# Fitting a helical minibinder to a DUF4843 protein

How can a small protein grip a surface where oily side chains, exposed backbone and acidic groups lie side by side? Covering the nonpolar parts sheds water, but any polar group buried with them needs a new partner. This is the problem at a mostly helical site on a DUF4843 domain-containing protein from Chitinophagaceae.

Target sequence: MKRFLIYSLLITISAAYFTSCKRDELELYNSPDNVYFDFTDAQRDSLLYTFAFEPSREADTIYLPVKLSGLRENRDRKFIIKIDPNPDSTTAVANKHYKPLDSVYTLAANTGETDVPLIIYNTDTALQSKSVQIRFRLYPTSDLDTALPKLIKGRLVFSSKLEEPDWWTMWMGDYFSQIKFQLFIIVTGQTSMTTDGLDAPKNLYFVSVLTSFLNDPDAWISKNSDKGYVLKKQNDNIYYFYNTDNPEKKILYRYDAQAGRYFFIDENGLEVN

Starting binder: SDDRAFDEAIRLLEASGSDGARDLIRFLRRIFERRKDNDRYEFSDDDRARISEELRRLLKEFWRS

The predicted pose of the binder on its target:
């Protein structure tokens, strides 16, 4: 009789241990695969975009890099990105500055990353003088969690405004203007230059192209007729420089009687030299 | 971005006629004309820094002229 009770008690205790182990395995299996934004350190502070380089462009797509932290699975998995509707967090207006996000996105089977398109618009002329922002966040689904609190939020700031680049002072002098930078891009096709003095032959060629254009824009227009830029007379003192594909985005070219010539006029009302 | 770009930059700067352009052209010829004749010439890190600093100064004067 005593041996039978001892064996029955040992079997009962062993069954209890297995059930306890099963609970621990369930918590391990609930240790969630996560999604996060794969931003660089600079992008983590904000994504910066400008339409100013292509003023005829009505829309562009910013791709949000979403990455898996965890195991790849042989099934599609859902995740959510939402825009923060608080006007202090998101100053951009839906359908005015951006296309609303989809209700849900998919991480494809056997993949560890995907890019989510965020479509932004350049139809609001206020973007020429101010920026708007969009704050957005990853949200969990039954498939994928968001357990990396530093990596699940993002901010996009965009305008039609050009910011002074780090290389400007080296090659262009101390004074910056958005119009001068825009004209540089138009006539050289370059959106940046290096800060390496050994690149001076190349970089000074681009500076010289801009300088030549500022002194004789008609010569450049004649040689570059395929680019669609015109210099159109309004009266004896004023021309407008623009692309015929976007005639609303005009740069003023104004006569200066003291200098005896025309100058492009920048956003501060100063002559571009 | 080669010897052609250098020669074209010099020609355009010469056409400007400014005193700032003249000093800039003189510096560019002194530094880069040797490299044009000897493509194996290597600038030290110290030379690179000094060239960059002098270019900043000369370009500041060019834009003021």
């Amino acid at each position: 009789m005593k041996r039978f009770l001892i064996y029955s008690l040992l079997i009962t205790i062993s069954a209890a241990y297995f059930t306890s182990c099963k609970r621990d395995e369930l918590e391990l299996y609930n240790s969630p695969d996560n999604v996060y934004f794969d931003f660089t350190d600079a992008q983590r502070d904000s994504l910066l975009y400008t339409f100013a380089f292509e003023p005829s462009r009505e829309a562009d797509t910013i791709y949000l890099p979403v990455k898996l932290s965890g195991l790849r699975e042989n099934r599609d998995r859902k995740f959510i990105i939402k825009i923060d509707p608080n006007p202090d967090s998101t100053t951009a207006v839906a359908n005015k500055h951006y296309k609303p996000l989809d209700s849900v996105y998919t991480l494809a089977a056997n993949t560890g990353e995907t890019d989510v398109p965020l479509i932004i618009y350049n139809t609001d002329t206020a973007l020429q003088s101010k920026s708007v922002q969009i704050r957005f966040r990853l949200y969990p689904t039954s498939d994928l969690d968001t357990a990396l609190p530093k990596l699940i939020k993002g901010r996009l700031v965009f305008s039609s405004k050009l910011e002074e680049p780090d290389w400007w002072t080296m090659w262009m002098g101390d004074y910056f203007s958005q119009i001068k930078f825009q004209l540089f891009i138009i006539v050289t096709g370059q959106t940046s230059m290096t800060t390496d003095g050994l690149d001076a032959p190349k970089n000074l060629y681009f500076v010289s192209v801009l300088t030549s254009f500022l002194n004789d824009p008609d010569a450049w227009i004649s040689k570059n007729s395929d680019k669609g830029y015109v210099l159109k007379k309004q009266n004896d003192n004023i021309y407008y420089f623009y692309n015929t594909d976007n005639p609303e985005k005009k740069i003023l070219y104004r006569y200066d009687a003291q200098a005896g010539r025309y100058f492009f006029i920048d956003e501060n009302g100063l002559e571009v030299n | 971005s080669d010897d052609r770009a250098f020669d074209e930059a010099i020609r355009l700067l010469e056409a400007s006629g400014s005193d700032g352009a003249r000093d800039l052209i003189r510096f560019l010829r002194r530094i880069f004309e040797r490299r044009k004749d000897n493509d194996r010439y290597e600038f030290s890190d110290d030379d690179r820094a000094r060239i960059s600093e002098e270019l900043r100064r000369l370009l500041k004067e060019f834009w003021r002229s």

No laboratory measurement is involved: a model predicts each structure, and each effect is judged from the computed interface. Every candidate is built on, and compared with, the baseline, the best design so far. Residues numbered up to 65 belong to the three-helix binder, and higher numbers to the target.

## The faces of helices 3 and 1

In helix 3, Arg48 forms a salt bridge with Asp196 and lies against Leu198, while Arg56 rests on Met170. What does R48I/R56M do?

Result: The pair is predicted to be strongly deleterious, and no reliable pose emerges. Losing the salt bridge is a plausible cause, but the substitutions are not tested separately.

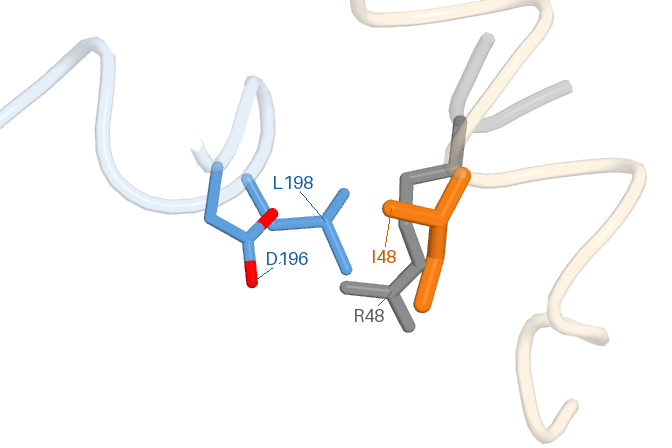
R48I near target Asp196 and Leu198, with the old side chain gray, the new one orange and target residues blue. Only one of the repeated predictions is pictured each time, with dashes for its possible hydrogen bonds; the text goes by what most predictions agree on, which may be fewer bonds.

Ala9, in helix 1, touches Leu204 and Tyr205. How does A9L fare?

Result: It is predicted to be neutral and is not kept. Leu9 touches only Leu204, so its extra bulk apparently adds little here.

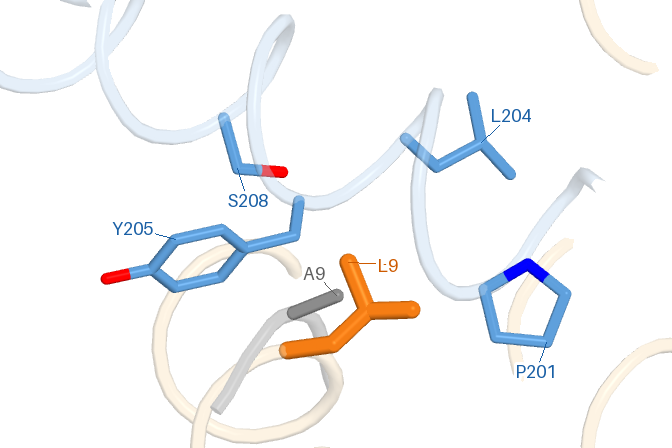
A9L beside target Pro201, Leu204 and Tyr205.

Further along helix 1, Leu12 sits against Ser208, which Leu13 only grazes. What follows from L12K/L13R?

Result: Computed binding drops sharply, leaving no trustworthy pose. Two positive charges may be poorly accommodated along this uncharged stretch of target, or may disturb the binder's own packing.

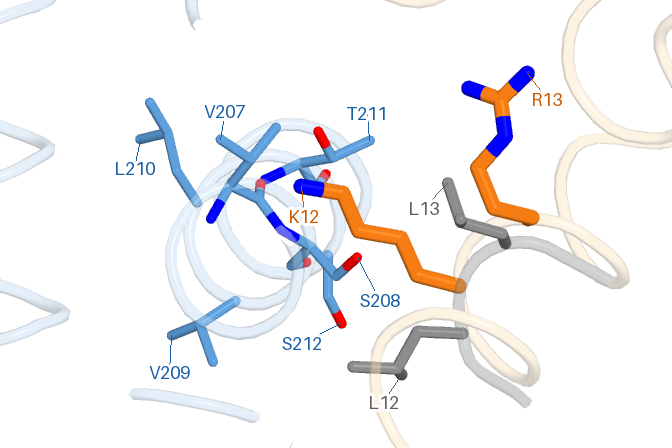
L12K/L13R overlaid on the baseline pose, near target Val207, Ser208 and Thr211.

What about L13A alone, which shortens the side chain grazing Ser208?

Result: The candidate is predicted to bind worse. Ala13 has no stable target contact, and Ala9 and Leu59 lose Tyr205 and Leu204, respectively, although other contacts form. Leu13 may help position its neighbors.

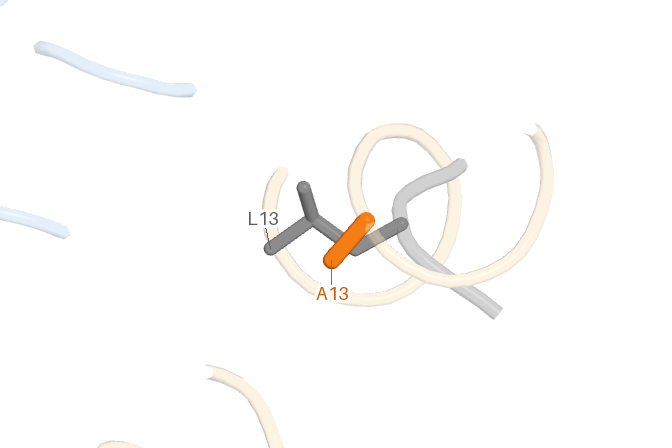
L13A with the old binder overlaid on the new pose, and no target residue near enough to draw.

Leu55, in helix 3, covers Gly197 and Ala200. How does its isomer do in L55I?

Result: Computed binding goes up, and L55I enters the baseline. Ile55 keeps Gly197, Arg56 gains a hydrogen bond to the Thr195 backbone, and Leu12 reaches Val207 and Thr211, while some other packing is lost. Branching nearer the backbone may reseat the binder.

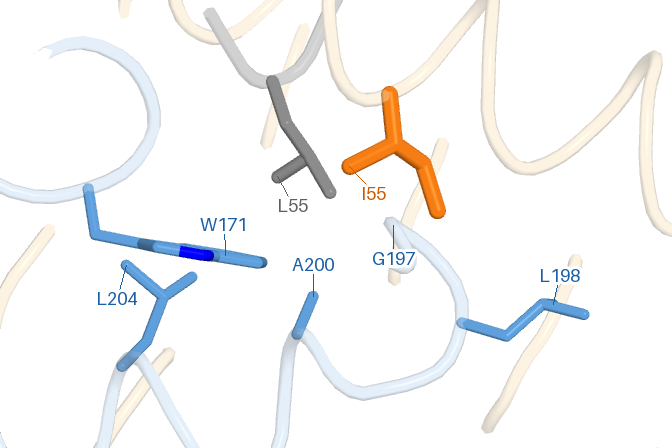
L55I among target Trp171, Gly197 and Ala200.

## Along the target helix from Pro201 to Thr211

Leu12 now touches Val207, Ser208 and Thr211, and Arg56 meets Met170 and the Thr195 backbone. What is the effect of L12F/R56N?

Result: Computed binding is essentially unchanged, and the baseline stays. Phe12 retains Val207 and Ser208, and Asn56 retains Met170. The Thr195 hydrogen bond seems dispensable, unless the two effects cancel.

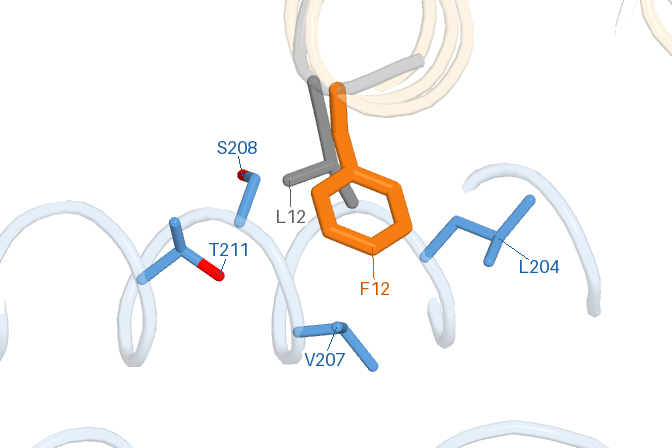
L12F facing target Val207, Ser208 and Thr211.

With Ile55 present, Ala9 touches only Leu204. What does A9L do in this setting?

Result: It is computed to be highly unfavorable. Leu9 reaches Pro201 and Leu204, but Leu12 loses Val207 and Thr211, and Leu59 loses Met170. Given the earlier neutral result, the fit of leucine here appears to depend on surrounding residues.

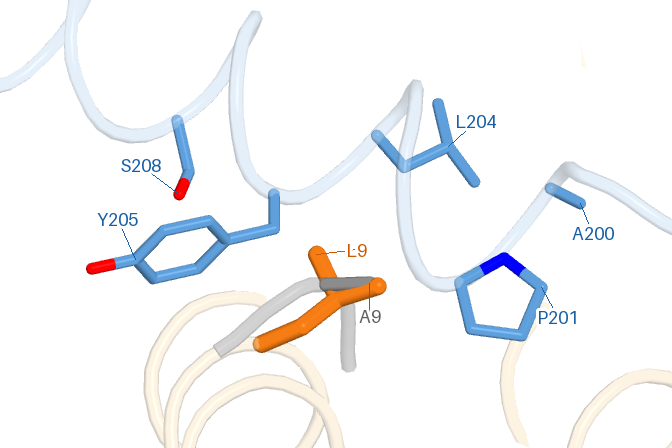
A9L in the Ile55 background, near target Pro201 and Leu204.

Take again Leu12, on Val207, Ser208 and Thr211, and Arg56, on Met170 and Thr195. How does L12N/R56N compare?

Result: It comes out behind in the prediction. Asn12 hydrogen-bonds to Ser208 but loses the other two partners, while Asn56 keeps Met170. Since L12F/R56N is neutral, the difference points to position 12, where nonpolar bulk seems more useful than a hydrogen bond.

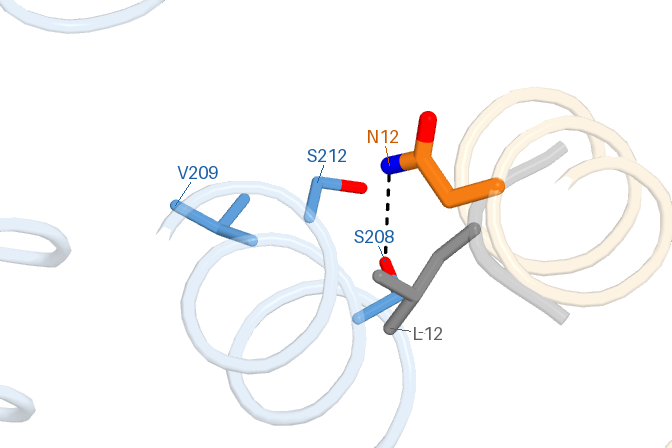
L12N near target Ser208, Val209 and Ser212, with the old binder overlaid on the new pose.

Ala5, in helix 1, touches Tyr205, and Ser52, in helix 3, hydrogen-bonds to Asp196 and the Gly197 backbone. What happens with A5I/S52L?

Result: The candidate is predicted to bind much worse. Ile5 adds Lys202, and Leu52 lies against Met170, Thr195 and Gly197. Leucine cannot replace serine's hydrogen bonds, a likely cost, though Ile5 may share the blame.

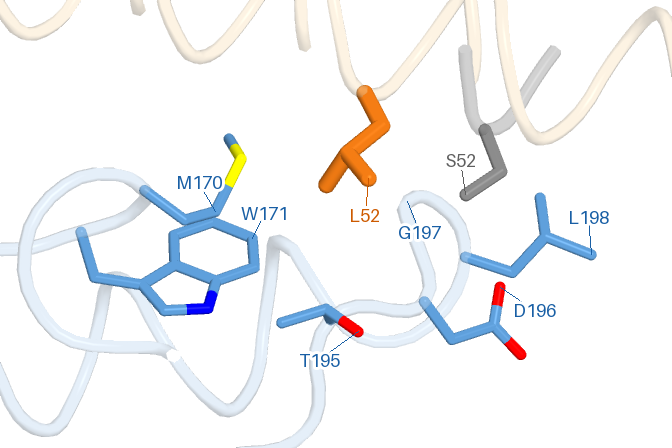
S52L beside target Met170, Thr195, Asp196 and Gly197.

Ala5 and Ala9, a helical turn apart, touch Tyr205 and Leu204, respectively. What does A5Q/A9L bring?

Result: The pair is predicted to be beneficial and joins L55I in the baseline. Gln5 rests on Tyr205, Leu9 spans Pro201, Leu204 and Tyr205, and Leu28 gains Ala200, Pro201 and Leu204. Because A9L alone is unfavorable on the same baseline, Gln5 probably helps the leucine settle. A5Q alone is untested.

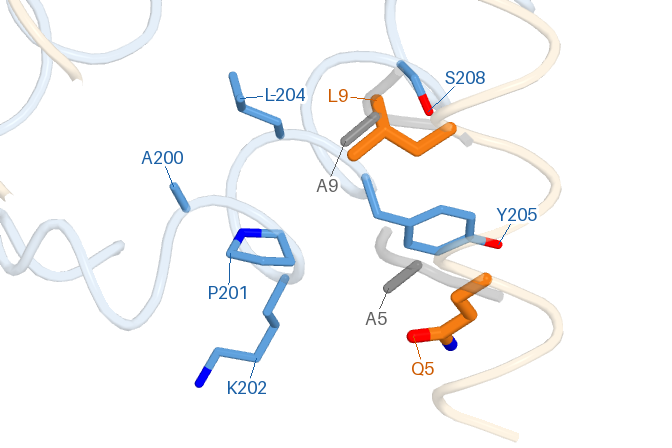
A5Q/A9L facing target Pro201, Leu204 and Tyr205.

## Around Asp196, Gly197 and Leu198

Ile31, in helix 2, contacts Leu198 and Pro201. What is the effect of I31V, which removes one carbon?

Result: Computed binding falls steeply. Val31 makes no lasting target contact, Leu28 loses Ala200 and Pro201, and Arg35 no longer packs against Leu198. Isoleucine's reach seems to hold this cluster together.

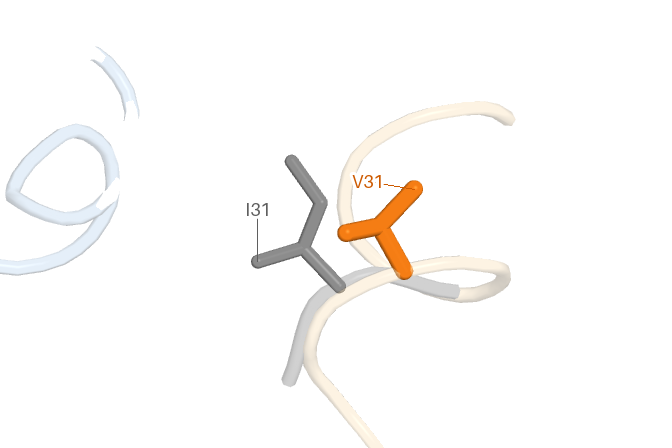
I31V with the old binder overlaid on the new pose, and no target residue within drawing range.

Asp39 lies in a loop and has no steady target partner. How does I31V/D39P fare, changing both it and the isoleucine on Leu198 and Pro201?

Result: This candidate lands far behind in the prediction. Neither new residue holds a target contact, and Arg35 loses its hydrogen bond to the Leu198 backbone. I31V could account for the decline, and proline offers no evident rescue.

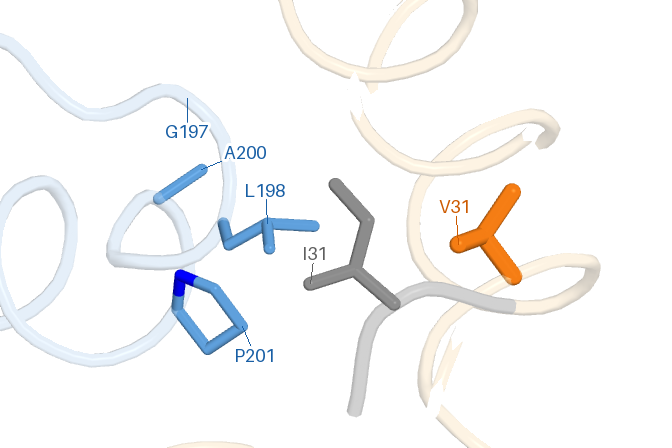
I31V near target Leu198, Ala200 and Pro201.

In helix 3, Ser52 hydrogen-bonds to the Gly197 backbone, while Lys60 has no consistent partner. What does S52D/K60R do?

Result: It is computed to be unfavorable. Asp52 keeps the hydrogen bond but sits near Asp196, and Arg60 finds no partner. Repulsion between the aspartates is plausible, although neither substitution is tested alone.

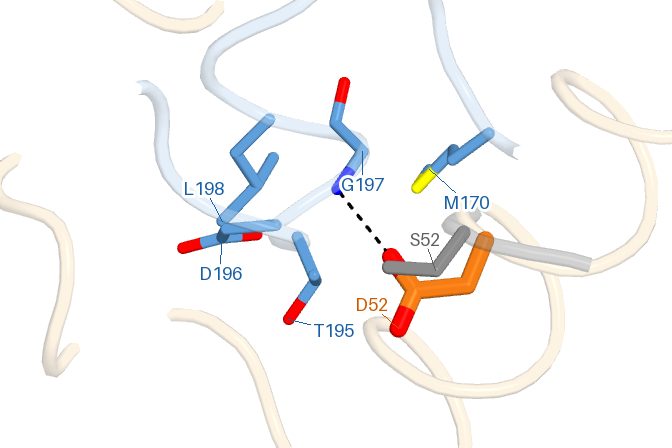
S52D near target Asp196 and Gly197.

Ile51, also in helix 3, lies against Gly197 and Leu198. What follows from I51T?

Result: The substitution is predicted to be neutral and is not adopted. Thr51 keeps both contacts, suggesting that a smaller branched side chain suffices.

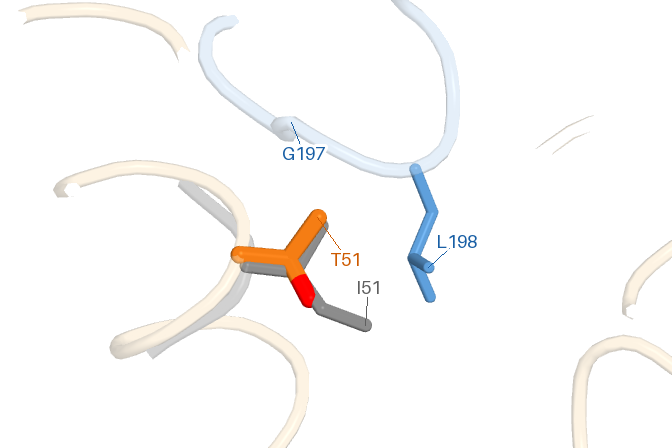
I51T beside target Gly197 and Leu198.

## The flanks of helices 1 and 2

Ser16, in helix 1, makes no steady target contact. How does S16L fare?

Result: It is predicted to be severely deleterious. Leu16 also lacks a partner, yet the pose shifts: Gln5 trades Tyr205 for Asp199, and Leu9 trades Leu204 for Leu198. The effect is presumably indirect, perhaps through packing within the binder.

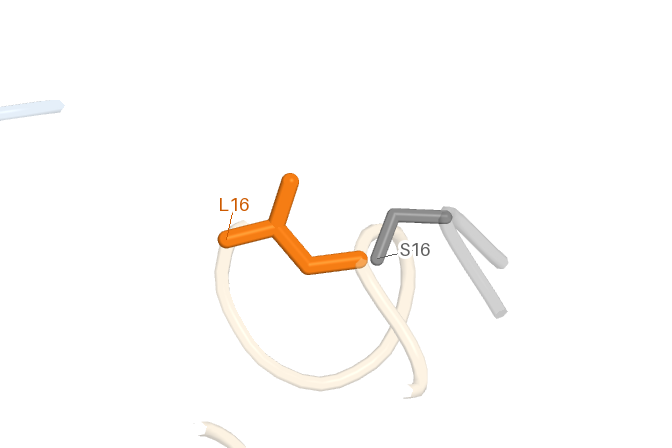
S16L with the old binder overlaid on the new pose, and no target residue close enough to show.

Leu24, in helix 2, just brushes Leu204. What happens with L24F?

Result: Computed binding goes far down, and no dependable pose is found. The rigid ring may crowd the binder's core or the interface, but there are no contacts to settle which.

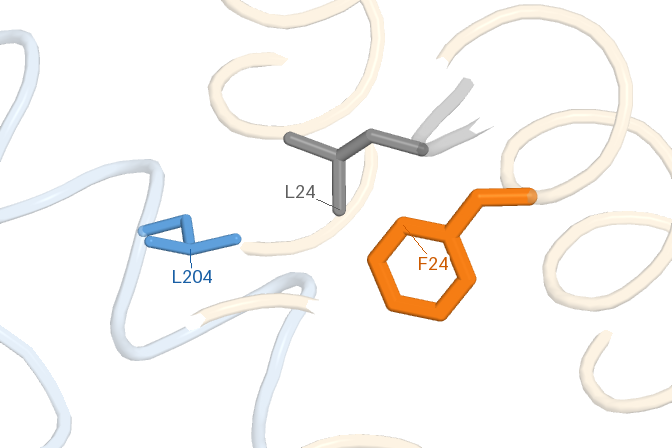
L24F overlaid on the baseline pose, near target Leu204.

Phe32, in helix 2, sits against Pro201. What does F32W do?

Result: The candidate is predicted to bind about equally well, so the baseline stands. Trp32 also touches Pro201, and either ring seems able to cover the proline.

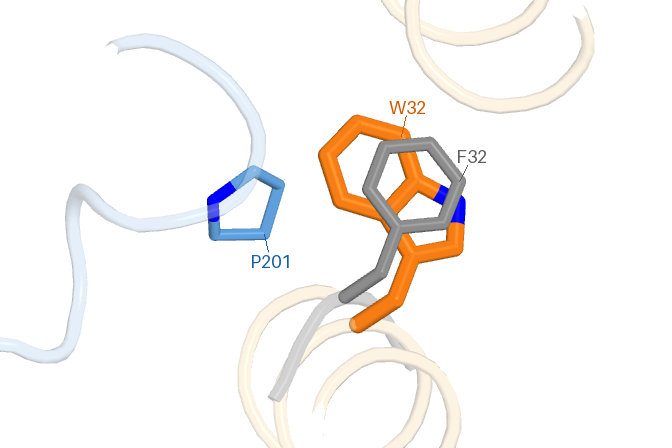
F32W against target Pro201.

## The interface as a whole

The best design carries A5Q/A9L/L55I and is predicted to bind far better than the start, with a confidently modelled interface.

Final binder: SDDRQFDELIRLLEASGSDGARDLIRFLRRIFERRKDNDRYEFSDDDRARISEEIRRLLKEFWRS

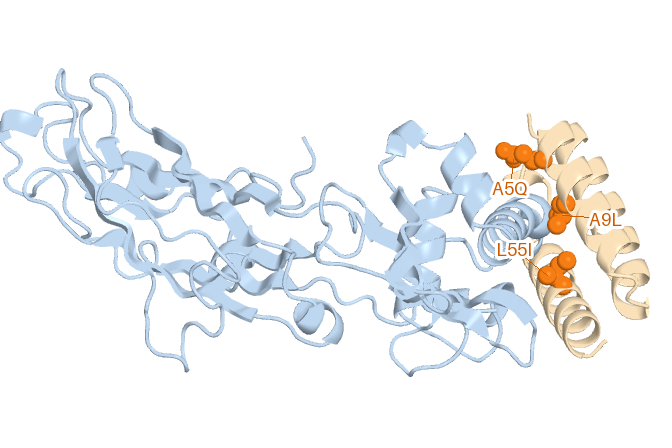
The final complex, with the target pale blue, the binder pale orange and side chains that differ from the start as orange spheres.

The predictions favor closely fitted nonpolar side chains over the target's Leu198, Ala200, Pro201 and Leu204, supplied by binder Leu9, Leu28 and especially Ile31. Leu9 is favored when paired with Gln5 on Tyr205. Isoleucine is preferred at binder position 55, which, with Leu59 and Trp63, covers the region around target Trp171. Position 32 accepts either aromatic tested, and position 51 tolerates threonine.

At the acidic edge, the final model has binder Arg35, Arg40 and Arg48 pairing with target Asp196 and Asp199, and the small, uncharged Ser52 bonding to the Gly197 backbone. Paired substitutions suggest keeping Arg48 and Ser52, and avoiding polar or charged residues at binder position 12. The predictions also disfavor shortening Ile31 or Leu13 and enlarging Ser16 or Leu24, even though the last three make little or no contact with the target.